# Replacements in a nanobody against a Sphingobium EthD domain protein

The starting design is a 112-residue nanobody modelled against an EthD domain-containing protein from Sphingobium.

Target: MKKMIVFLKKKKGMSFEDFRDHYENVHVPLCGERIGHLIQDFRRYYPQNLNNLYHGRPDADASYDDGTSYDAIAVYTIKSEEALAELVRIGQDVEFQRLITQDEERFCDRAATREGVADEFTGLGING

Starting nanobody: EVQLVESGGGLVQAGGSLRLSCVASGITFNLNNLAWYRQPPGNERDWVATIWFDVLVYADSVKGRFTVSRDNAKNTLYLQMNSLEPEDTATYYCWDKRRLIWGQGTLVTVSS

Co-folded model of the target and the binder:
């Protein structure tokens, strides 16, 4: 199955709680009405209290921030190759894209939000 | 600032071929989310084809005749149009879904 990944940054000046509430209660249902039948699984993760991994580097700058801090990570599992093609076709509906974009502007920083396709690997990697 | 500029349109006989180009300026990443649309005279814009990461999707009316490709080094999306028919006459546009921007278009006229 194909995985889609989105790294979201909240709208500047918006509280994290308002960002999460809008995403969960407004944006997710809005998308789900049109594409939900194509999605096998949709997980949202809200990272908290992240730290840089600078262990073992005595001069590491603890304040270092490379600008990749994100407020949510979303992972979609698409049902099939046919579902993926249909999802792409639905994405060509200009009016639907306008609605999604308008709603995104209410709660996320679209310029800092990133999307992609991901390969999934599973298991513990402990085979000898 | 991102801009899309189409080129390669012109007059061609039915059965002929054309290759359209869409140059995307201001992009520093791979072209992962671009589409071709067309607007026949007096009609609405119709979707033609999309490149979305590694997925290519075509409208039924052009499937088998049109091919999308990209050259990321030149920031260019291509539309190869073969076996052109008079109903393919339209202004062809490039669209960036993520940024909601359109190019200015390039006119293709297919004569019988």
């Amino acid at each position: 199955m194909k995985k889609m990944i989105v790294f979201l940054k909240k709208k500047k000046g918006m509280s994290f709680e308002d960002f999460r509430d809008h995403y969960e209660n407004v944006h997710v249902p809005l998308c789900g009405e049109r594409i939900g039948h194509l999605i096998q699984d949709f997980r949202r993760y809200y990272p908290q209290n992240l730290n840089n991994l600078y262990h073992g580097r005595p001069d590491a700058d603890a304040s270092y921030d490379d600008g990749t801090s994100y407020d949510a990570i979303a992972v979609y599992t698409i049902k099939s190759e046919e579902a993926l093609a249909e999802l792409v076709r639905i994405g060509q509906d200009v009016e639907f894209q306008r609605l999604i974009t308008q709603d995104e502007e209410r709660f996320c920083d679209r310029a800092a939000t990133r999307e992609g396709v991901a390969d999934e690997f599973t298991g513990l990697g402990i085979n000898g | 600032e991102v801009q899309l500029v189409e080129s390669g349109g012109g007059l061609v006989q039915a059965g002929g071929s054309l290759r359209l180009s869409c140059v995307a300026s201001g992009i520093t990443f791979n072209l992962n989310n671009l589409a071709w649309y067309r607007q026949p005279p007096g009609n609405e814009r119709d979707w033609v084809a999309t490149i979305w990461f590694d997925v290519l999707v075509y409208a039924d009316s052009v499937k088998g005749r049109f091919t999308v490709s990209r050259d990321n080094a030149k920031n260019t999306l291509y539309l190869q149009m073969n076996s052109l028919e008079p109903e393919d006459t339209a202004t062809y546009y490039c669209w960036d879904k993520r940024r909601l921007i359109w190019g200015q278009g390039t006119l293709v006229t297919v004569s019988s």

The binder's CDR2 rests on target strand residues Met4 and Glu115 to Val117, and on helix residues Leu84 and Val88. Its framework residues Tyr37 and Trp47 meet target Gln92, while CDR3 reaches target Gln97, Thr101 and Arg110. Numbering is sequential along each chain, without an antibody scheme.

All structures, and all gains, losses or ties in binding, are computed rather than measured. Each mutant is made from the best design so far and compared with it.

## Thr50Ile and Phe53Glu

With Thr50Ile and Phe53Glu in the binder, predicted affinity falls sharply. In CDR2, Thr50 originally hydrogen-bonds to target Gln92, and Phe53 covers target Glu115 to Val117. A glutamate might repel Glu115, but the mutant has no reliable pose to inspect. Both are discarded.

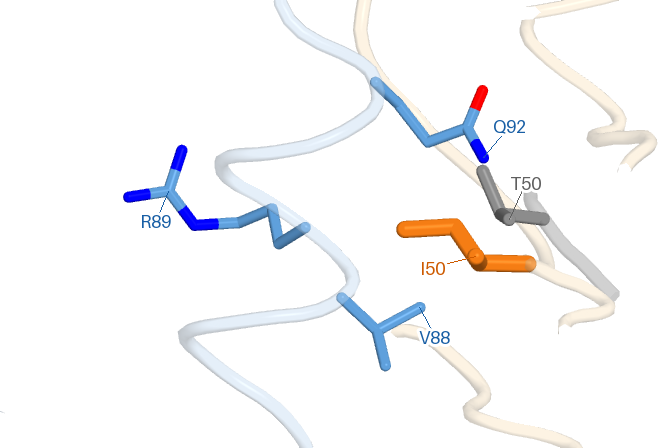
Thr50Ile near target Val88, Arg89 and Gln92, with the old side chain gray, the new one orange and target residues blue. The close-ups each come from a single predicted structure, whose polar contacts are dashed; some don't hold up in repeat predictions, and the text doesn't count them.

## Leu100Trp

If Leu100Trp is made, the binder is predicted to bind about equally well. This CDR3 position trades target Thr101 for Gln97, while binder Lys63 approaches the like charge of target Arg89. Leucine stays.

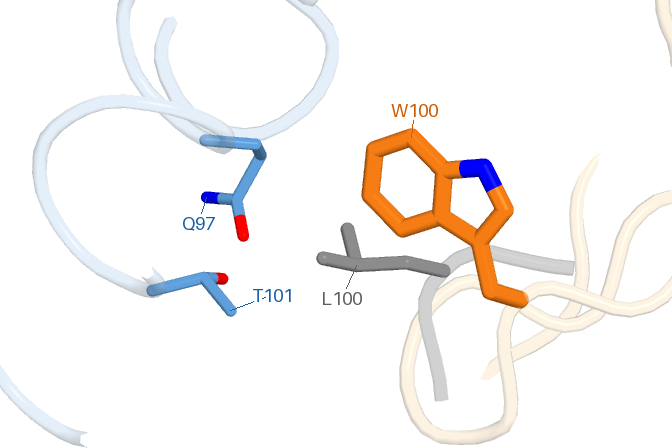
Leu100Trp with target Gln97 and Thr101.

## Phe53Tyr and Tyr58Val

For Phe53Tyr with Tyr58Val, the predicted outcome is a loss of affinity. Tyr53 keeps target Gly116 and Val117 but loses Glu115, and binder position 58 only grazes target Arg89 either way. The added hydroxyl may fit poorly, though either replacement could be responsible. Neither is kept.

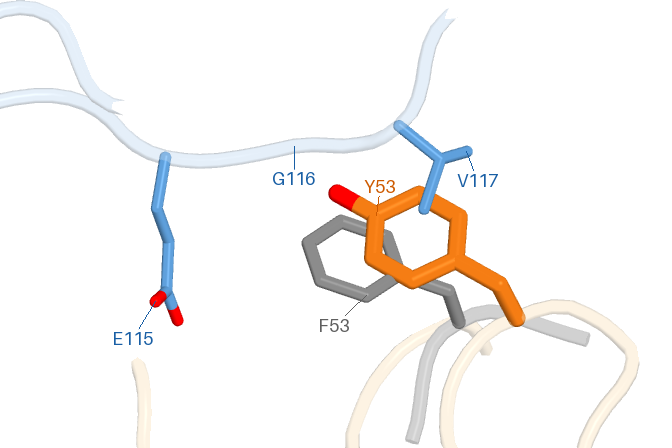
Phe53Tyr with target Glu115, Gly116 and Val117.

## Ala35Ile and Lys97Phe

Modelled binding after Ala35Ile and Lys97Phe is far better than that of the best design so far. Ile35 in CDR1 packs against target Gln92, which alanine hardly reaches, and Phe97 in CDR3 takes over lysine's contact with target Gln97.

The pose shifts: binder Trp52 trades target Val88 for Ile78 and Leu87, Phe53 gains target Met4, and Thr50 releases target Gln92. Better hydrophobic packing probably explains the gain, which belongs to the pair. Both carry forward.

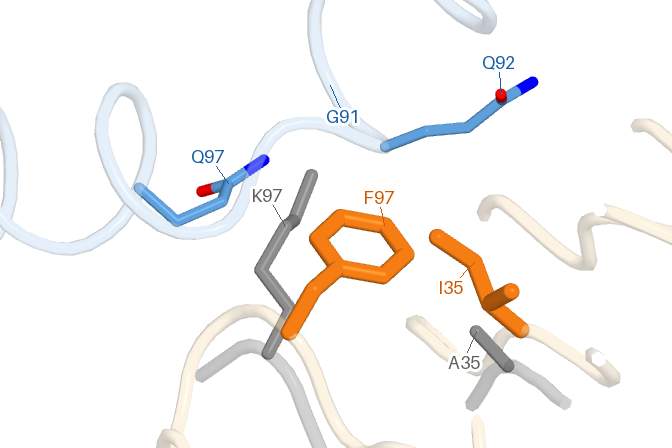
Lys97Phe and Ala35Ile with target Gly91, Gln92 and Gln97.

## Phe53Gly

When Phe53Gly goes into the binder, predicted affinity roughly holds. Glycine gives up the ring's contacts with target Met4 and Glu115 to Val117, so the contacts do not explain the tie. The ring seems dispensable here, but Phe53 stays.

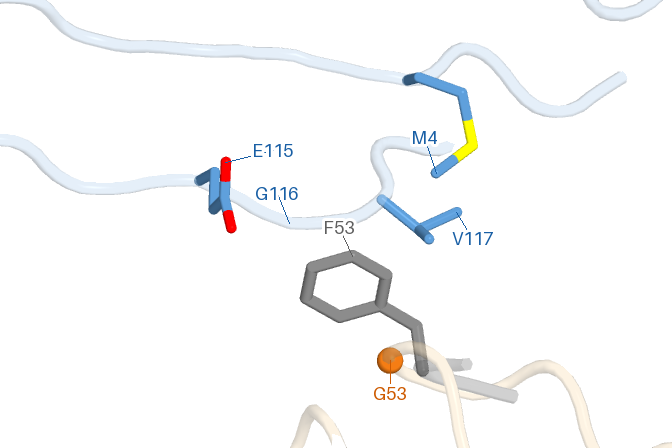
Phe53Gly with target Met4, Glu115, Gly116 and Val117.

## Ile35Val and Arg98Leu

If Ile35Val and Arg98Leu are made, the binder is expected to bind far worse. No dependable pose emerges. Binder Arg98, in CDR3, forms salt bridges with target Glu104 and Glu115 that leucine cannot make, and valine shortens the side chain facing target Gln92. Either could hurt, and both are dropped.

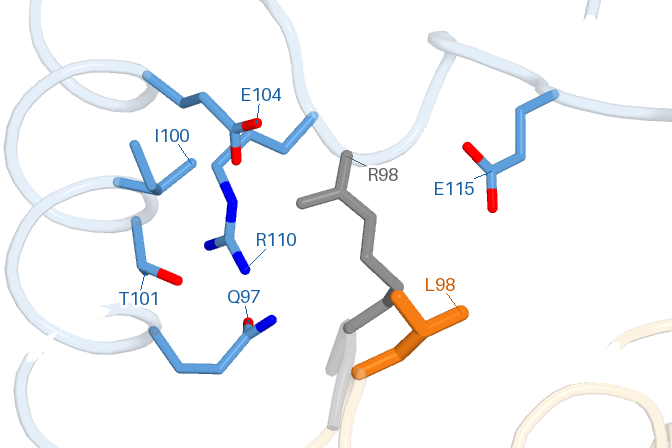
Arg98Leu with target residues including Glu104, Arg110 and Glu115.

## Asn33Arg

For Asn33Arg, the prediction is a large loss of affinity. This CDR1 position goes from brushing target Glu115 to forming a salt bridge with it. However, binder Arg98 stops packing against that glutamate, Val57 loses target Val88, and Leu100 loses target Arg98. A second arginine may crowd an occupied site, and Asn33 stays.

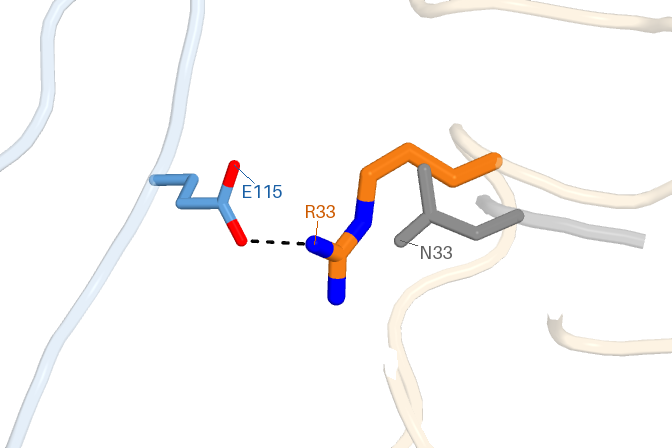
Asn33Arg with target Glu115.

## Val55Trp

Computed binding after Val55Trp is better than that of the best design so far. Valine at this CDR2 position touches only target Leu84, whereas tryptophan also reaches Met4, Ile78 and Val117. The broad indole appears to span the hydrophobic patch between helix and strands. Trp55 carries forward.

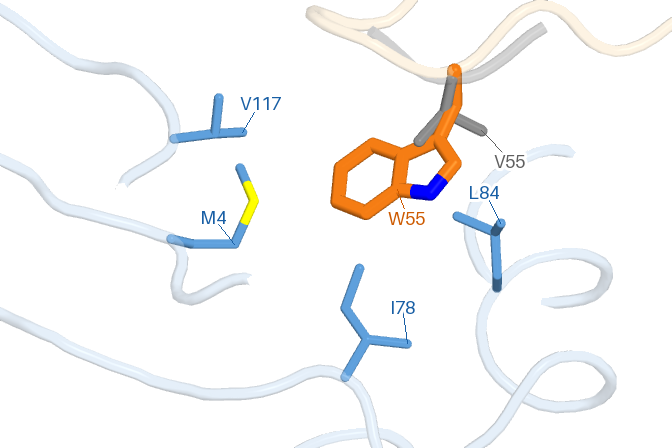
Val55Trp with target Met4, Ile78, Leu84 and Val117.

## Phe53Asn and Arg98Met

With Phe53Asn and Arg98Met in the binder, predicted affinity drops steeply. In a shifted pose, Asn53 meets target Lys2 instead of the ring's partners, and Met98 only skims target Met4, Val6 and Tyr76. New hydrogen bonds to target Glu115 apparently cannot offset the lost salt bridges and contacts with target Gln92. Neither is kept.

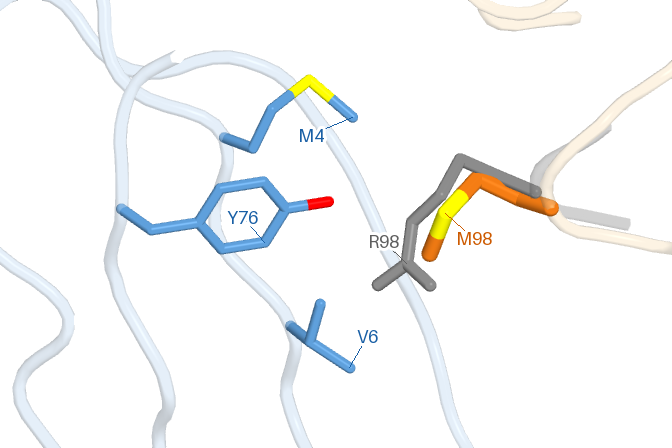
Arg98Met with target Met4, Val6 and Tyr76, the old binder overlaid on the new pose.

## Phe53Thr and Phe97His

If Phe53Thr and Phe97His are made, the binder is predicted to bind far worse. More polar side chains replace the rings lying against the target's strands and its Gln97. Without a trustworthy pose, the cause stays open. Both are discarded.

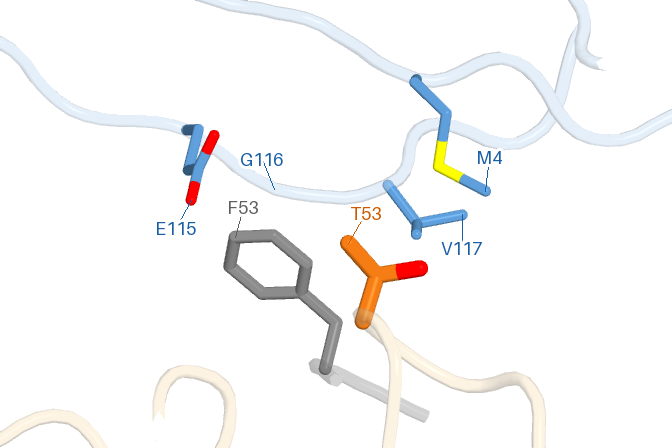
Phe53Thr with target Met4, Glu115, Gly116 and Val117.

## Thr50Ile and Phe97Trp

For Thr50Ile with Phe97Trp, the computed outcome is a loss of affinity. Binder position 50 moves from target Val88 to Ala85, and Trp97 lies against target Val88, Gly91 and Gln92. Added bulk may drive this shift in pose, which trades binder Tyr37's hydrogen bond to the Gln92 backbone for one to its side chain. Neither is kept.

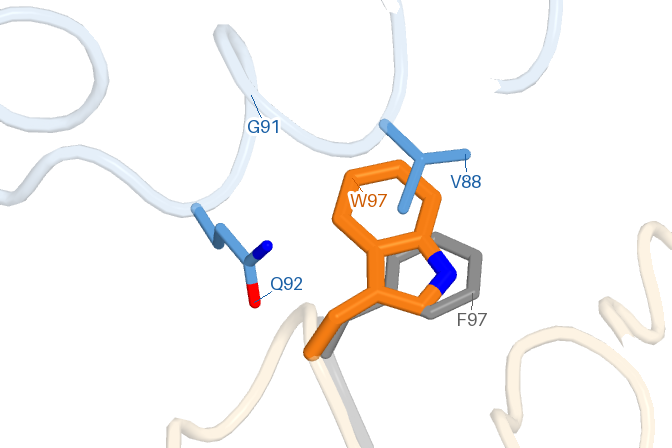
Phe97Trp with target Val88, Gly91 and Gln92, the old binder overlaid on the new pose.

## Trp55Val and Phe97Arg

Modelled binding after Trp55Val and Phe97Arg is worse than that of the best design so far. Arg97 adds a salt bridge to target Glu115, but Val55 loses target Met4, Ile78 and Val117. The new charge pair seems insufficient to repay that packing, and both are dropped.

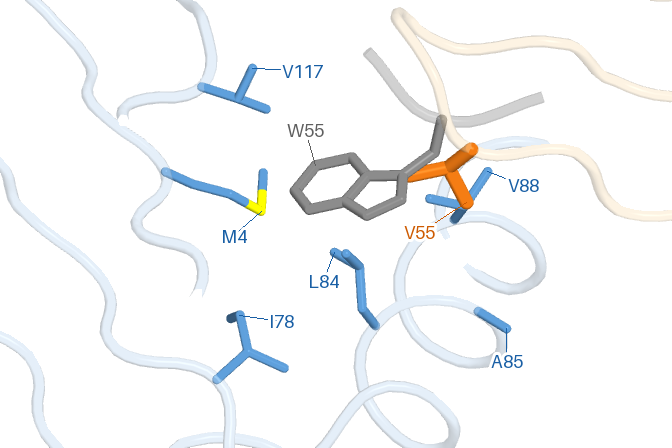
Trp55Val with target residues including Met4, Ile78, Leu84 and Val117.

## Leu34Ile and Leu100Trp

When Leu34Ile and Leu100Trp go into the binder, predicted affinity rises. Trp100 keeps leucine's contacts with target Gln97, Arg98 and Thr101, adds Val94, and hydrogen-bonds to Thr101. Binder Tyr37 also regains target Val94, while position 34 in CDR1 makes no lasting target contact either way.

Since Leu100Trp alone ties in the starting design, any benefit probably depends on the intervening replacements or on Ile34. Both carry forward.

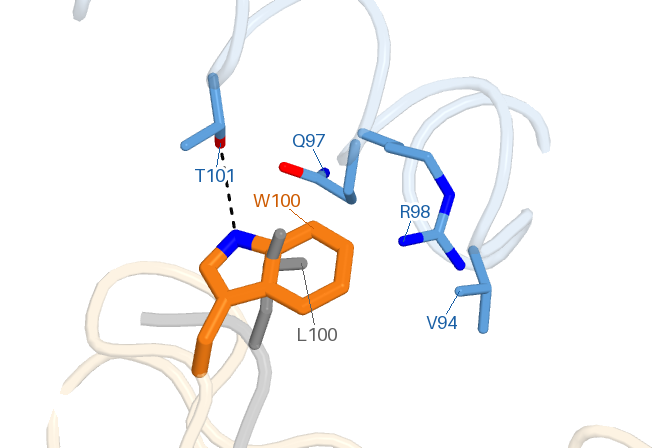
Leu100Trp with target Val94, Gln97, Arg98 and Thr101.

## Phe53Gly and Phe97Leu

If Phe53Gly and Phe97Leu are made, the binder is expected to bind far worse. Gly53 scarcely reaches target Val117, Leu97 moves from target Gln97 to Gly91, and binder Tyr37 loses its hydrogen bond. Glycine's earlier tie points toward Leu97 or the combination, although the surrounding design has changed. Neither is kept.

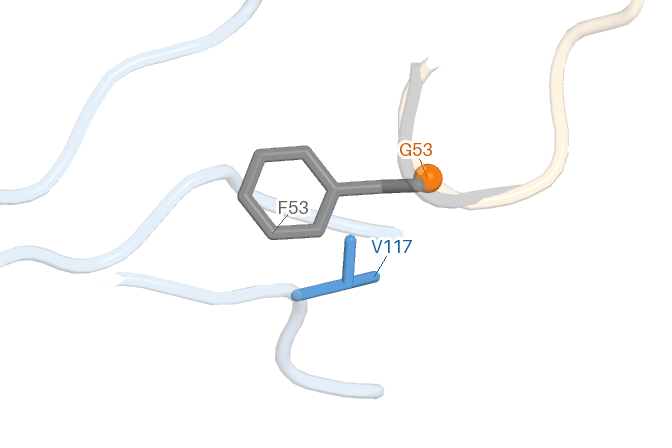
Phe53Gly with target Val117, the old binder overlaid on the new pose.

## Phe53Asp and Asp54Glu

For Phe53Asp with Asp54Glu, the prediction is a large loss of affinity. The salt bridge to target Lys2 passes from binder position 54 to 53, the ring's packing disappears, and Trp55 loses target Met4 and Val117. A carboxylate may disturb CDR2's fit on this hydrophobic patch. Both are discarded.

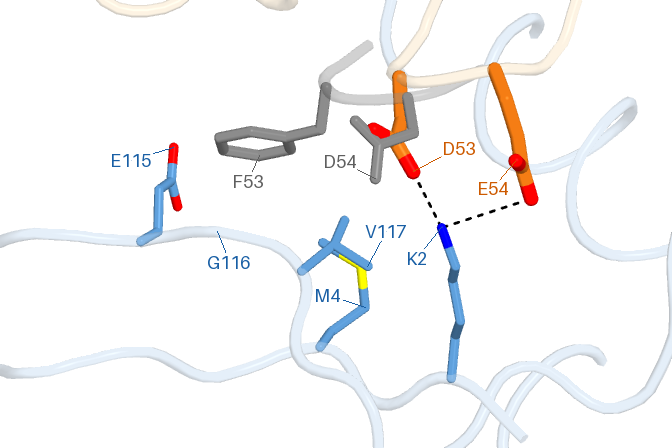
Phe53Asp and Asp54Glu with target Lys2, Met4 and Glu115 to Val117.

## Phe53Ile and Arg98Ile

Computed binding after Phe53Ile and Arg98Ile is far worse than that of the best design so far. The pose shifts, leaving Ile53 on target Lys2 and Val117. Ile98 still touches target Glu115 but forms no salt bridges, suggesting that packing cannot replace charge there. Neither is kept.

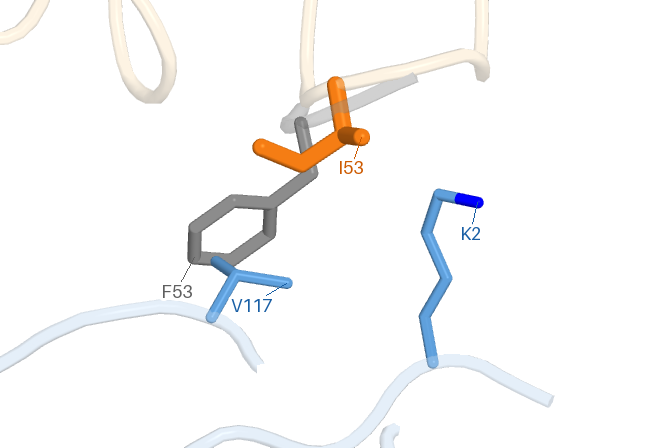
Phe53Ile with target Lys2 and Val117, the old binder overlaid on the new pose.

## Trp95Phe and Trp100Phe

With Trp95Phe and Trp100Phe in CDR3, predicted affinity falls. Phe95 keeps target Val94 but loses Gln97, while Phe100 loses target Val94 and Thr101, including the hydrogen bond. The smaller rings lack an indole NH and probably cover this helix less well. Both tryptophans stay.

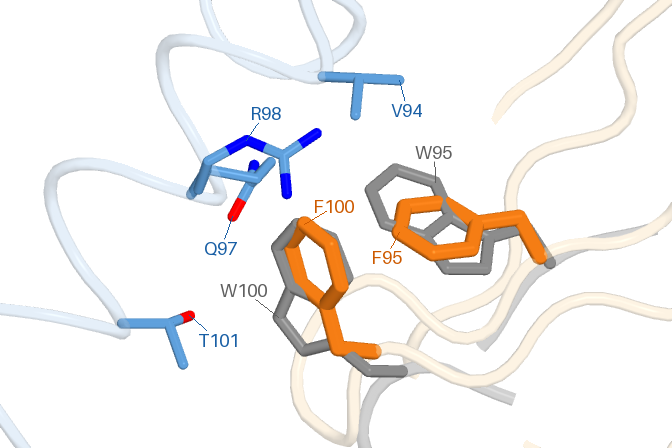
Trp100Phe and Trp95Phe with target Val94, Gln97, Arg98 and Thr101.

## Phe97Met

If Phe97Met is made, the binder is predicted to bind worse. Methionine still meets target Gln97, but binder Tyr37 loses target Val94 and Trp55 loses target Ile78. The rigid ring may seat the wider interface better than a flexible chain does. Phe97 stays.

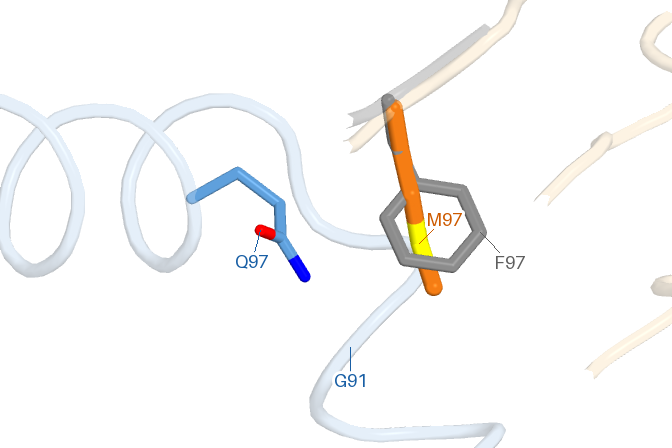
Phe97Met with target Gly91 and Gln97.

## Phe97Val and Arg98Gln

For Phe97Val with Arg98Gln, the predicted outcome is a large loss of affinity. Val97 retains target Gln97, but binder Gln98 only brushes target Arg110 and Glu115. Binder Tyr37 and Trp55 lose the same contacts as with Phe97Met, and the missing salt bridges plausibly add to the cost. Both are dropped.

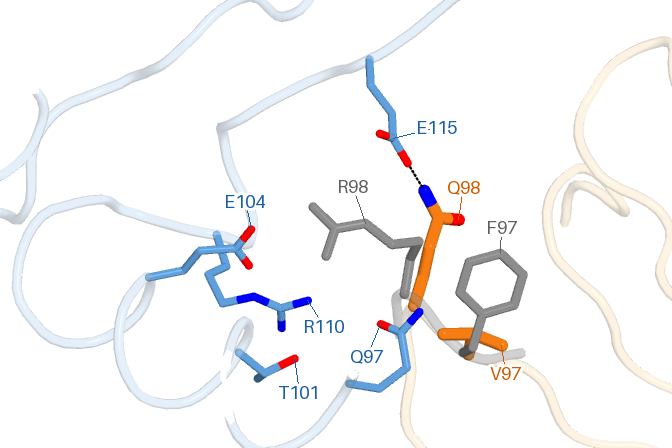
Arg98Gln and Phe97Val with target Gln97, Thr101, Glu104, Arg110 and Glu115.

## The final design and what the predictions favor

The overall best design carries Leu34Ile, Ala35Ile, Val55Trp, Lys97Phe and Leu100Trp. Its interface is confidently modelled, and its predicted binding is far better than the starting design's.

Final nanobody: EVQLVESGGGLVQAGGSLRLSCVASGITFNLNNIIWYRQPPGNERDWVATIWFDWLVYADSVKGRFTVSRDNAKNTLYLQMNSLEPEDTATYYCWDFRRWIWGQGTLVTVSS

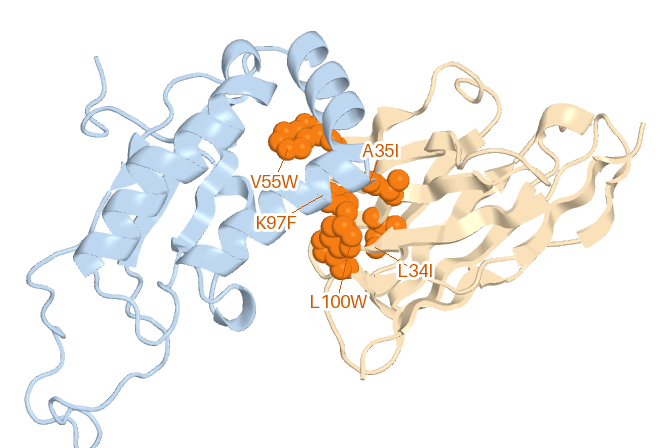
The final complex, with the target pale blue, the binder pale orange and side chains that differ from the start as orange spheres.

The predictions favor large aromatic side chains on two target surfaces. Binder Trp52 and Trp55 cover the hydrophobic patch around target Met4, Ile78 and Leu84, while Trp95 and Trp100 lie along the target helix from Val94 to Thr101. Between them, binder Ile35, Tyr37 and Trp47 hold target Gln92. Phenylalanine is preferred at binder position 97, though only methionine is compared with it in isolation.

Charge is favored where it has partners: binder Arg98 with target Glu104 and Glu115, and binder Asp54 with target Lys2. Every mutant lacking that arginine fares far worse, although each carries a second replacement.

The predictions argue against another arginine at binder position 33, smaller side chains at 55 or at 95 and 100 together, and, more tentatively, acidic residues at 53, where glycine alone is tolerated. A new salt bridge brings no predicted gain here when the surrounding packing is lost.